# Editing a minibinder against isopentenyl-diphosphate delta-isomerase

The target is a bacterial isopentenyl-diphosphate delta-isomerase, an enzyme that interconverts the two five-carbon building blocks of isoprenoids. The site combines an exposed beta strand, a neighbouring helical surface and the loops around them.

Target sequence: MQRQVVLVDENDREVGTTDIDQAHLGKGQKHRALSVVLYRKKQGKTELLLQKRAETKPVFKGLWANTMCTNMRPGDEYMMRAVTRLEEEMGIKMRVEDLRTLYRFSYEANDWTNPGWGENELDTVVVGQWLGGMKLNPEEVEEAKWMEWGELQRDVKNKPEEYAPWLRMIVKDNRLIINSKKEK

Starting binder, 72 residues: MERRFIEDGVLVEYSVIRLGGRPWLETHLADPEDPDIVFVVIQQIPDDATDDEIDAIVRDLVERAKAYIASQ

Predicted complex (target, then binder):
Amino acid sequence: MQRQVVLVDENDREVGTTDIDQAHLGKGQKHRALSVVLYRKKQGKTELLLQKRAETKPVFKGLWANTMCTNMRPGDEYMMRAVTRLEEEMGIKMRVEDLRTLYRFSYEANDWTNPGWGENELDTVVVGQWLGGMKLNPEEVEEAKWMEWGELQRDVKNKPEEYAPWLRMIVKDNRLIINSKKEK
Amino acid sequence: MERRFIEDGVLVEYSVIRLGGRPWLETHLADPEDPDIVFVVIQQIPDDATDDEIDAIVRDLVERAKAYIASQ
């Protein structure tokens, strides 16, 4: 089934739509995307919930990524898309008020696991605290784990090929850890 | 190889890393006055890319980054 994604300029203004495969061929076409990062605080440490992408995913298959990533479809709104996809992929039921936008960044990355494909995104990072359980959708997610922030920073540096490029960028940005410290 | 410098008002940080046994260039281009404004490119480069070829790629990315930063 063919899905449409929203093409954007550098200011997140919609400039068109294209099918999801066309958006990811070659260096890709810049499209609107969303990255959700769920965290928990445990014994004074911040842990992030990671997913391992299923081997059947067409791009960046089998790599560790943040909690949930998705393309924005025509008419989608960020927070409702986040809540919907969190449930579909991870079995996590959150409310829109439990999430907040932290920042947005632009990136392009060719896919070393599938030559001829790539990502080209304006990626909005959304965060929230999660203390509950999950039920993974095996068609999307192979595995999930909690990983301490500092350990994750070291591991993405030491083993960059095991992690999605956008996760490595997100983990490098200190705004995530600063935000987690503000919430009680 | 890692390099970090400012060129034309853009904070540039790049490295060549090996992914799947091949060399890749990861370039981060940010506004030094507002590090929240960042543009990142990760691309495969030729196995035998010279320093001059890498410099040319990075210079082109700096020009793109100037436009991106100005639009923010």

At the outset, the binder's fourth strand pairs with the target's strand, with binder Val40 and Ile42 making backbone hydrogen bonds to target Ser106, Glu108 and Asn110. Around them, binder Glu13, Glu26 and Arg64 form salt bridges with target Lys172, Arg168 and Glu108, respectively.

Each step edits the incumbent, the best design so far. All structures and effects on binding come from a prediction model's assessment of the interface, not from measurement.

## Step 1: S71R

Predicted binding is essentially unchanged, so the starting design stays. Binder Ser71, at the end of the helix, only grazes target Glu10 and Asn11. With arginine there, a hydrogen bond involving the backbone forms to Asn11, but the long charged side chain brings no evident advantage.

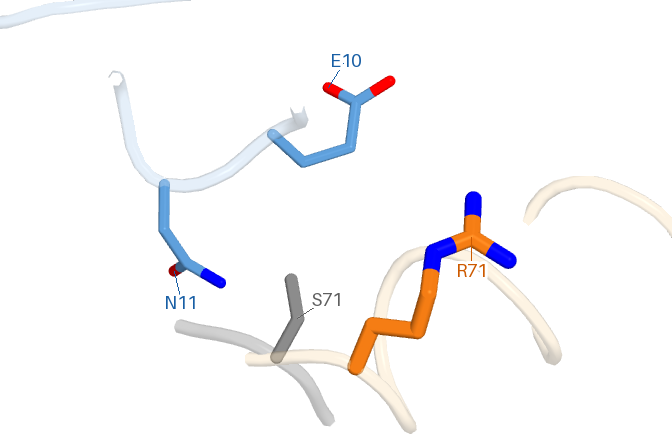
S71R beside target Glu10 and Asn11, with the old side chain in gray, the new one in orange and target residues in blue. Here and below, any dashes link polar atoms that lie close in one sampled model; the description keeps to bonds found in a majority of the models.

## Step 2: H28W

This edit improves predicted binding and is carried forward. On the binder's third strand, His28 hardly reaches target Lys172, whereas tryptophan rests against both Met169 and Lys172. The larger ring probably helps by covering the methionine and the hydrocarbon stretch of the lysine. Even a charged residue can offer a nonpolar surface.

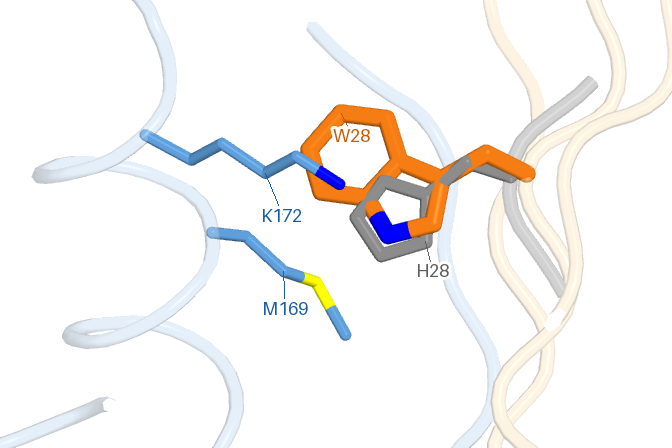
H28W with target Met169 and Lys172.

## Step 3: G20R

Predicted binding is improved, and Arg20 joins the incumbent. Glycine in this binder loop makes only glancing contact with target Trp112 and Glu161. Arginine lies against target Thr113 and Glu161 and adds a backbone hydrogen bond to the latter. A positive charge suits an acidic neighbour, but no salt bridge appears, so the gain may come simply from added contact.

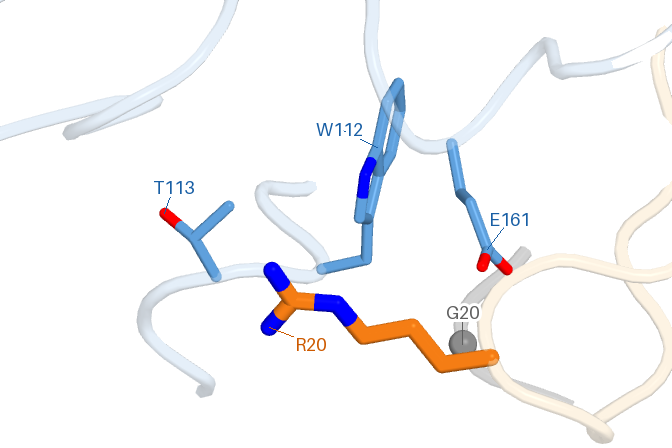
G20R with target Trp112, Thr113 and Glu161.

## Step 4: E26D

The edit reduces predicted binding, and Glu26 stays. On the binder's third strand, either acid forms a salt bridge with target Arg168, though with aspartate binder Phe39 loses its contact with target Glu108. Aspartate is one methylene shorter, and holding the bridge with less reach may pull the interface out of its preferred fit.

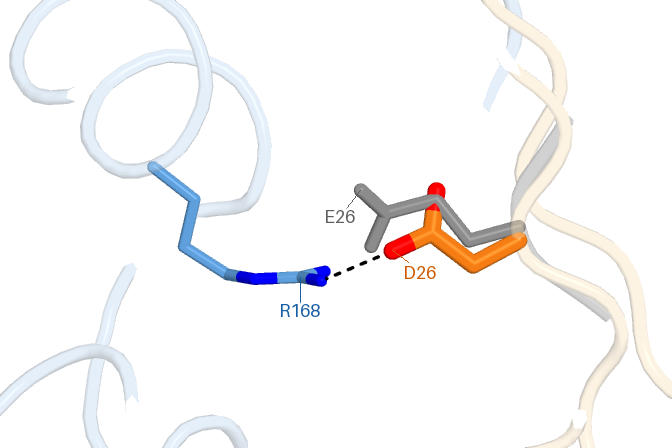
E26D with target Arg168.

## Step 5: L19A

With alanine here, predicted binding is reduced, so the incumbent keeps leucine. From the binder's second strand, Leu19 spans target Trp112, Pro160 and Glu161. Alanine reaches only Trp112, and binder Arg20 loses its hydrogen bond to Glu161.

New contacts from binder Ile17 to target Pro160 and from binder Gln44 to target Asn110 do not compensate. Leucine's bulk seems to be needed to fill the space between the target's loop and helix.

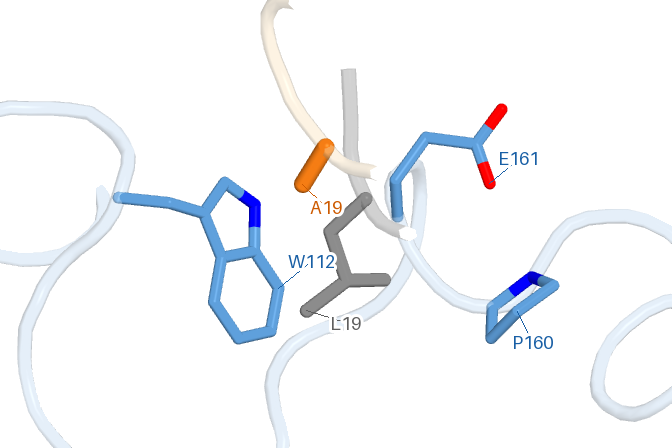
L19A with target Trp112, Pro160 and Glu161.

## Step 6: Q44N

Predicted binding is reduced, and the edit is dropped. At this position on the binder's fourth strand, both glutamine and the shorter asparagine merely brush target Asn110. The contacts do not explain the loss.

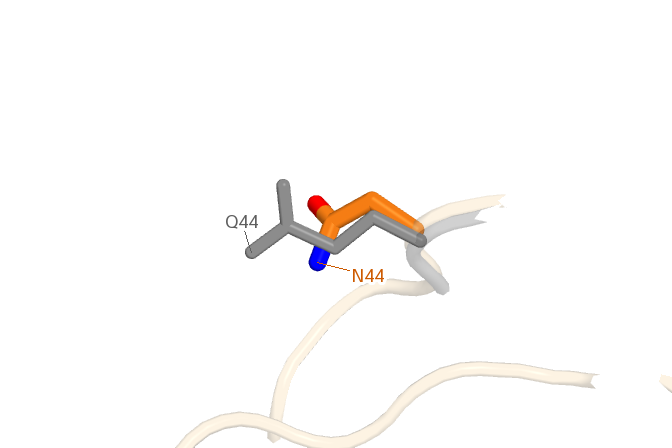
Q44N, with no target residue close enough to be drawn.

## Step 7: V40P

A large improvement in predicted binding makes this the new incumbent. Binder Val40, in the pairing strand, makes backbone hydrogen bonds with target Ser106 and Glu108 and touches Met169. Proline has no backbone NH to donate and gives up the Ser106 bond. It keeps the other two contacts and also nestles against target Phe105 and Tyr107.

Elsewhere, binder Ile17 meets target Pro160, binder Trp28 extends to target Asp173, and binder Asp36 gains a backbone hydrogen bond to target Arg175. Proline often disrupts strands, but here its fit against aromatic residues, and perhaps its rigidity, appear to outweigh the lost bond.

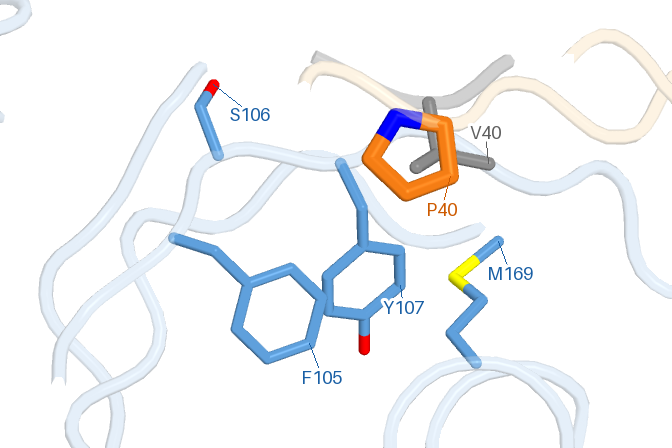
V40P with target Phe105, Ser106, Tyr107 and Met169.

## Step 8: E7R

This charge reversal leaves predicted binding about the same and is not kept. Position 7 lies on the binder's first strand, where neither residue makes a lasting contact with the target. That probably explains why its charge matters so little.

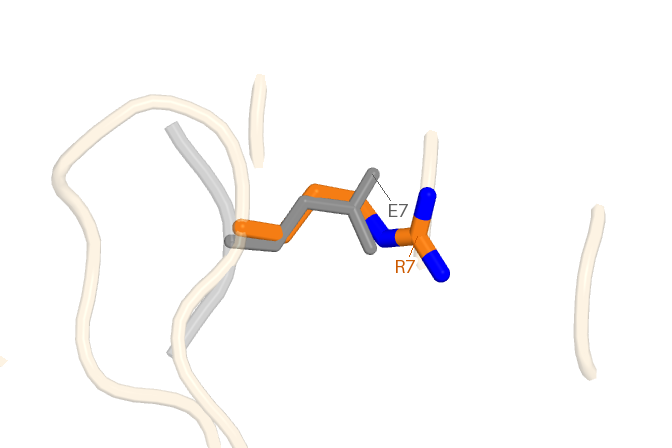
E7R, with no target residue near enough to show.

## Step 9: F39N

Predicted binding is sharply reduced, and Phe39 remains. This residue of the binder's fourth strand lies across target Ser106 and Glu108, while asparagine scarcely reaches Ser106. The loss spreads: binder Trp28, Pro40 and Tyr68 lose their contacts with target Asp173, Phe105 and Ser106, respectively. The phenyl ring likely braces the strand pairing in a way that a small polar amide cannot.

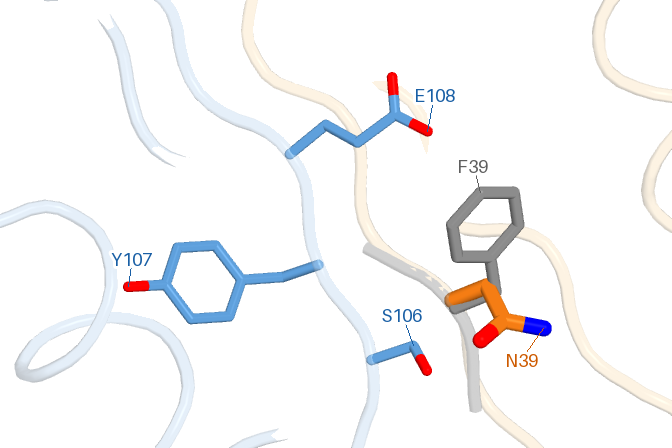
F39N with target Ser106, Tyr107 and Glu108.

## Step 10: W24F

The swap improves predicted binding, and the incumbent takes Phe24. Both rings, projecting from the binder's third strand, sit against target Asn110 and Trp112. What changes is nearby, where binder Arg22 gains a hydrogen bond to the backbone of Trp112. The smaller ring may preserve the packing while letting its neighbour settle against the target's loop.

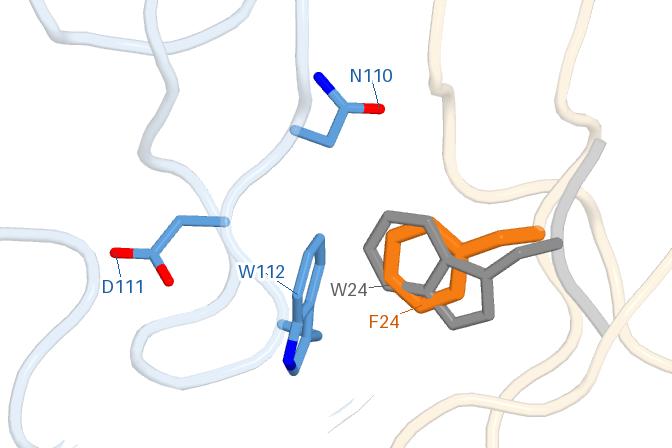
W24F with target Asn110, Asp111 and Trp112.

## Step 11: S71A

There is no appreciable change in predicted binding, and serine stays. By now binder Ser71 has a backbone hydrogen bond to target Asn11, and alanine keeps it. The serine hydroxyl therefore seems dispensable.

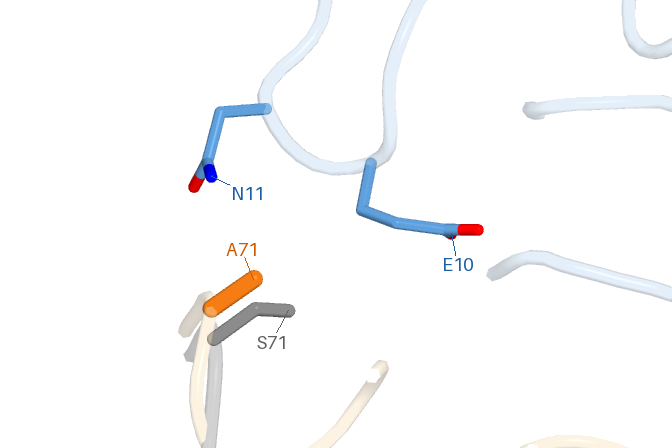
S71A with target Glu10 and Asn11.

## Step 12: R20I

Predicted binding holds roughly level, so Arg20 is retained. Isoleucine preserves the binder loop's backbone hydrogen bond to target Glu161 and adds packing against Trp112 and Glu161, while binder Trp28 loses touch with target Asp173. Since an uncharged residue does about as well, the earlier gain over glycine probably does not require a positive charge.

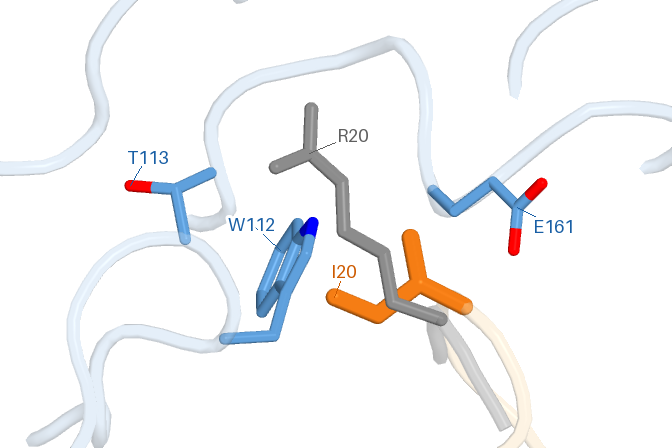
R20I with target Trp112, Thr113 and Glu161.

## Step 13: D51E

The edit leaves predicted binding effectively unchanged and is set aside. Neither acid at this position in the binder's helix engages the target consistently, so the extra methylene presumably has nothing to reach.

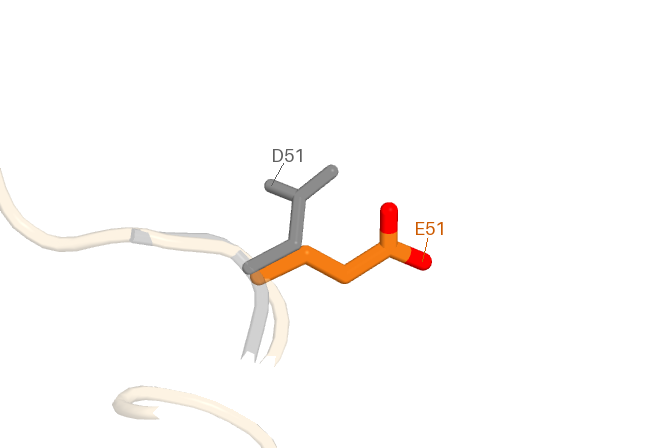
D51E, with no target residue within drawing range.

## Step 14: I42L

Predicted binding is about the same, and the incumbent keeps Ile42. In the binder's pairing strand, both isomers hold the backbone bonds to target Glu108 and Asn110 and touch Ala109 and Pro165. Leucine exchanges target Met169 for Trp112, while binder Ile17 and Val41 lose contact with target Pro160 and Glu108. With the pairing intact, the site appears to tolerate either hydrophobic shape.

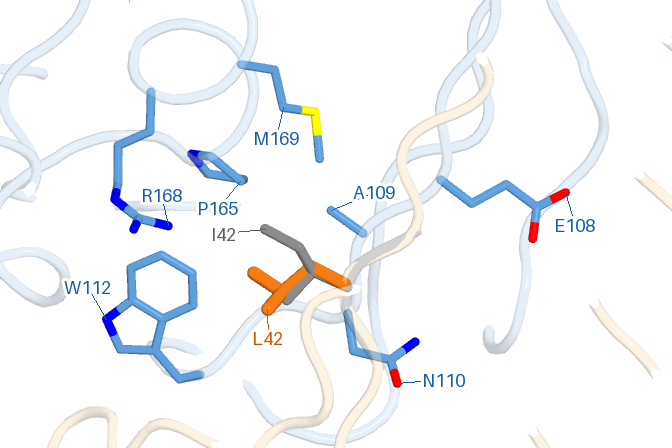
I42L with target Glu108, Ala109, Asn110, Trp112, Pro165, Arg168 and Met169.

## Step 15: R22W

Little changes in predicted binding, and the edit is not adopted. Arg22, on the binder's third strand, hydrogen-bonds to the backbone of target Trp112 and leans on Pro115, whereas tryptophan finds no stable contact. Losing these interactions costs little, which suggests that this hydrogen bond alone does not account for the gain from W24F.

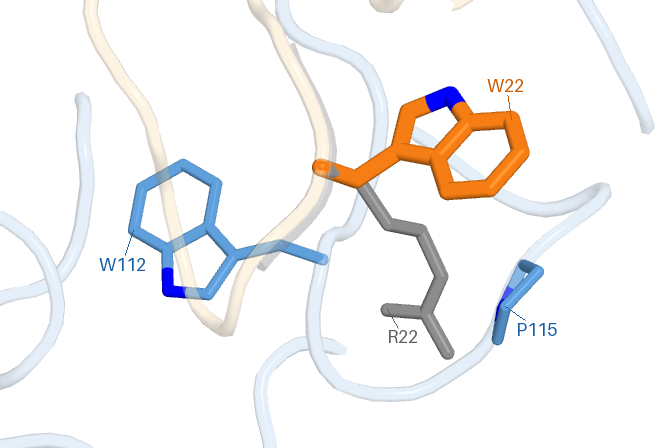
R22W with target Trp112 and Pro115.

## The final design

The best design carries G20R/W24F/H28W/V40P. Its predicted binding is greatly improved over the start, and its interface is modelled with confidence.

Final sequence: MERRFIEDGVLVEYSVIRLRGRPFLETWLADPEDPDIVFPVIQQIPDDATDDEIDAIVRDLVERAKAYIASQ

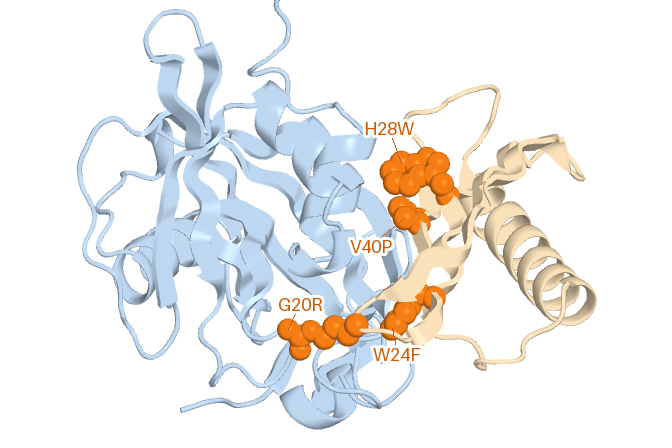
The final complex, with the target in pale blue, the binder in pale orange and the side chains of G20R/W24F/H28W/V40P as orange spheres.

## What this target wants from a binder

The predictions favor a binder strand that pairs with target Glu108 and Asn110 and is supported by nonpolar side chains. That means phenylalanine at binder position 39, proline at 40 against target Phe105, Tyr107 and Met169, and isoleucine or leucine at binder position 42.

Around that strand, they favor matching size to the local surface. Tryptophan at binder position 28 covers target Met169 and Lys172, while the smaller phenylalanine is preferred at 24, beside target Trp112. Binder Leu19 links that tryptophan to the target's helical surface, binder Glu26 reaches target Arg168, and binder position 20 does better with arginine than glycine, with isoleucine about equal to arginine.

The edits to avoid, by these predictions, are F39N above all, then the shortenings L19A, E26D and Q44N. The substitutions tried at binder positions 7, 22, 51 and 71 make little computed difference.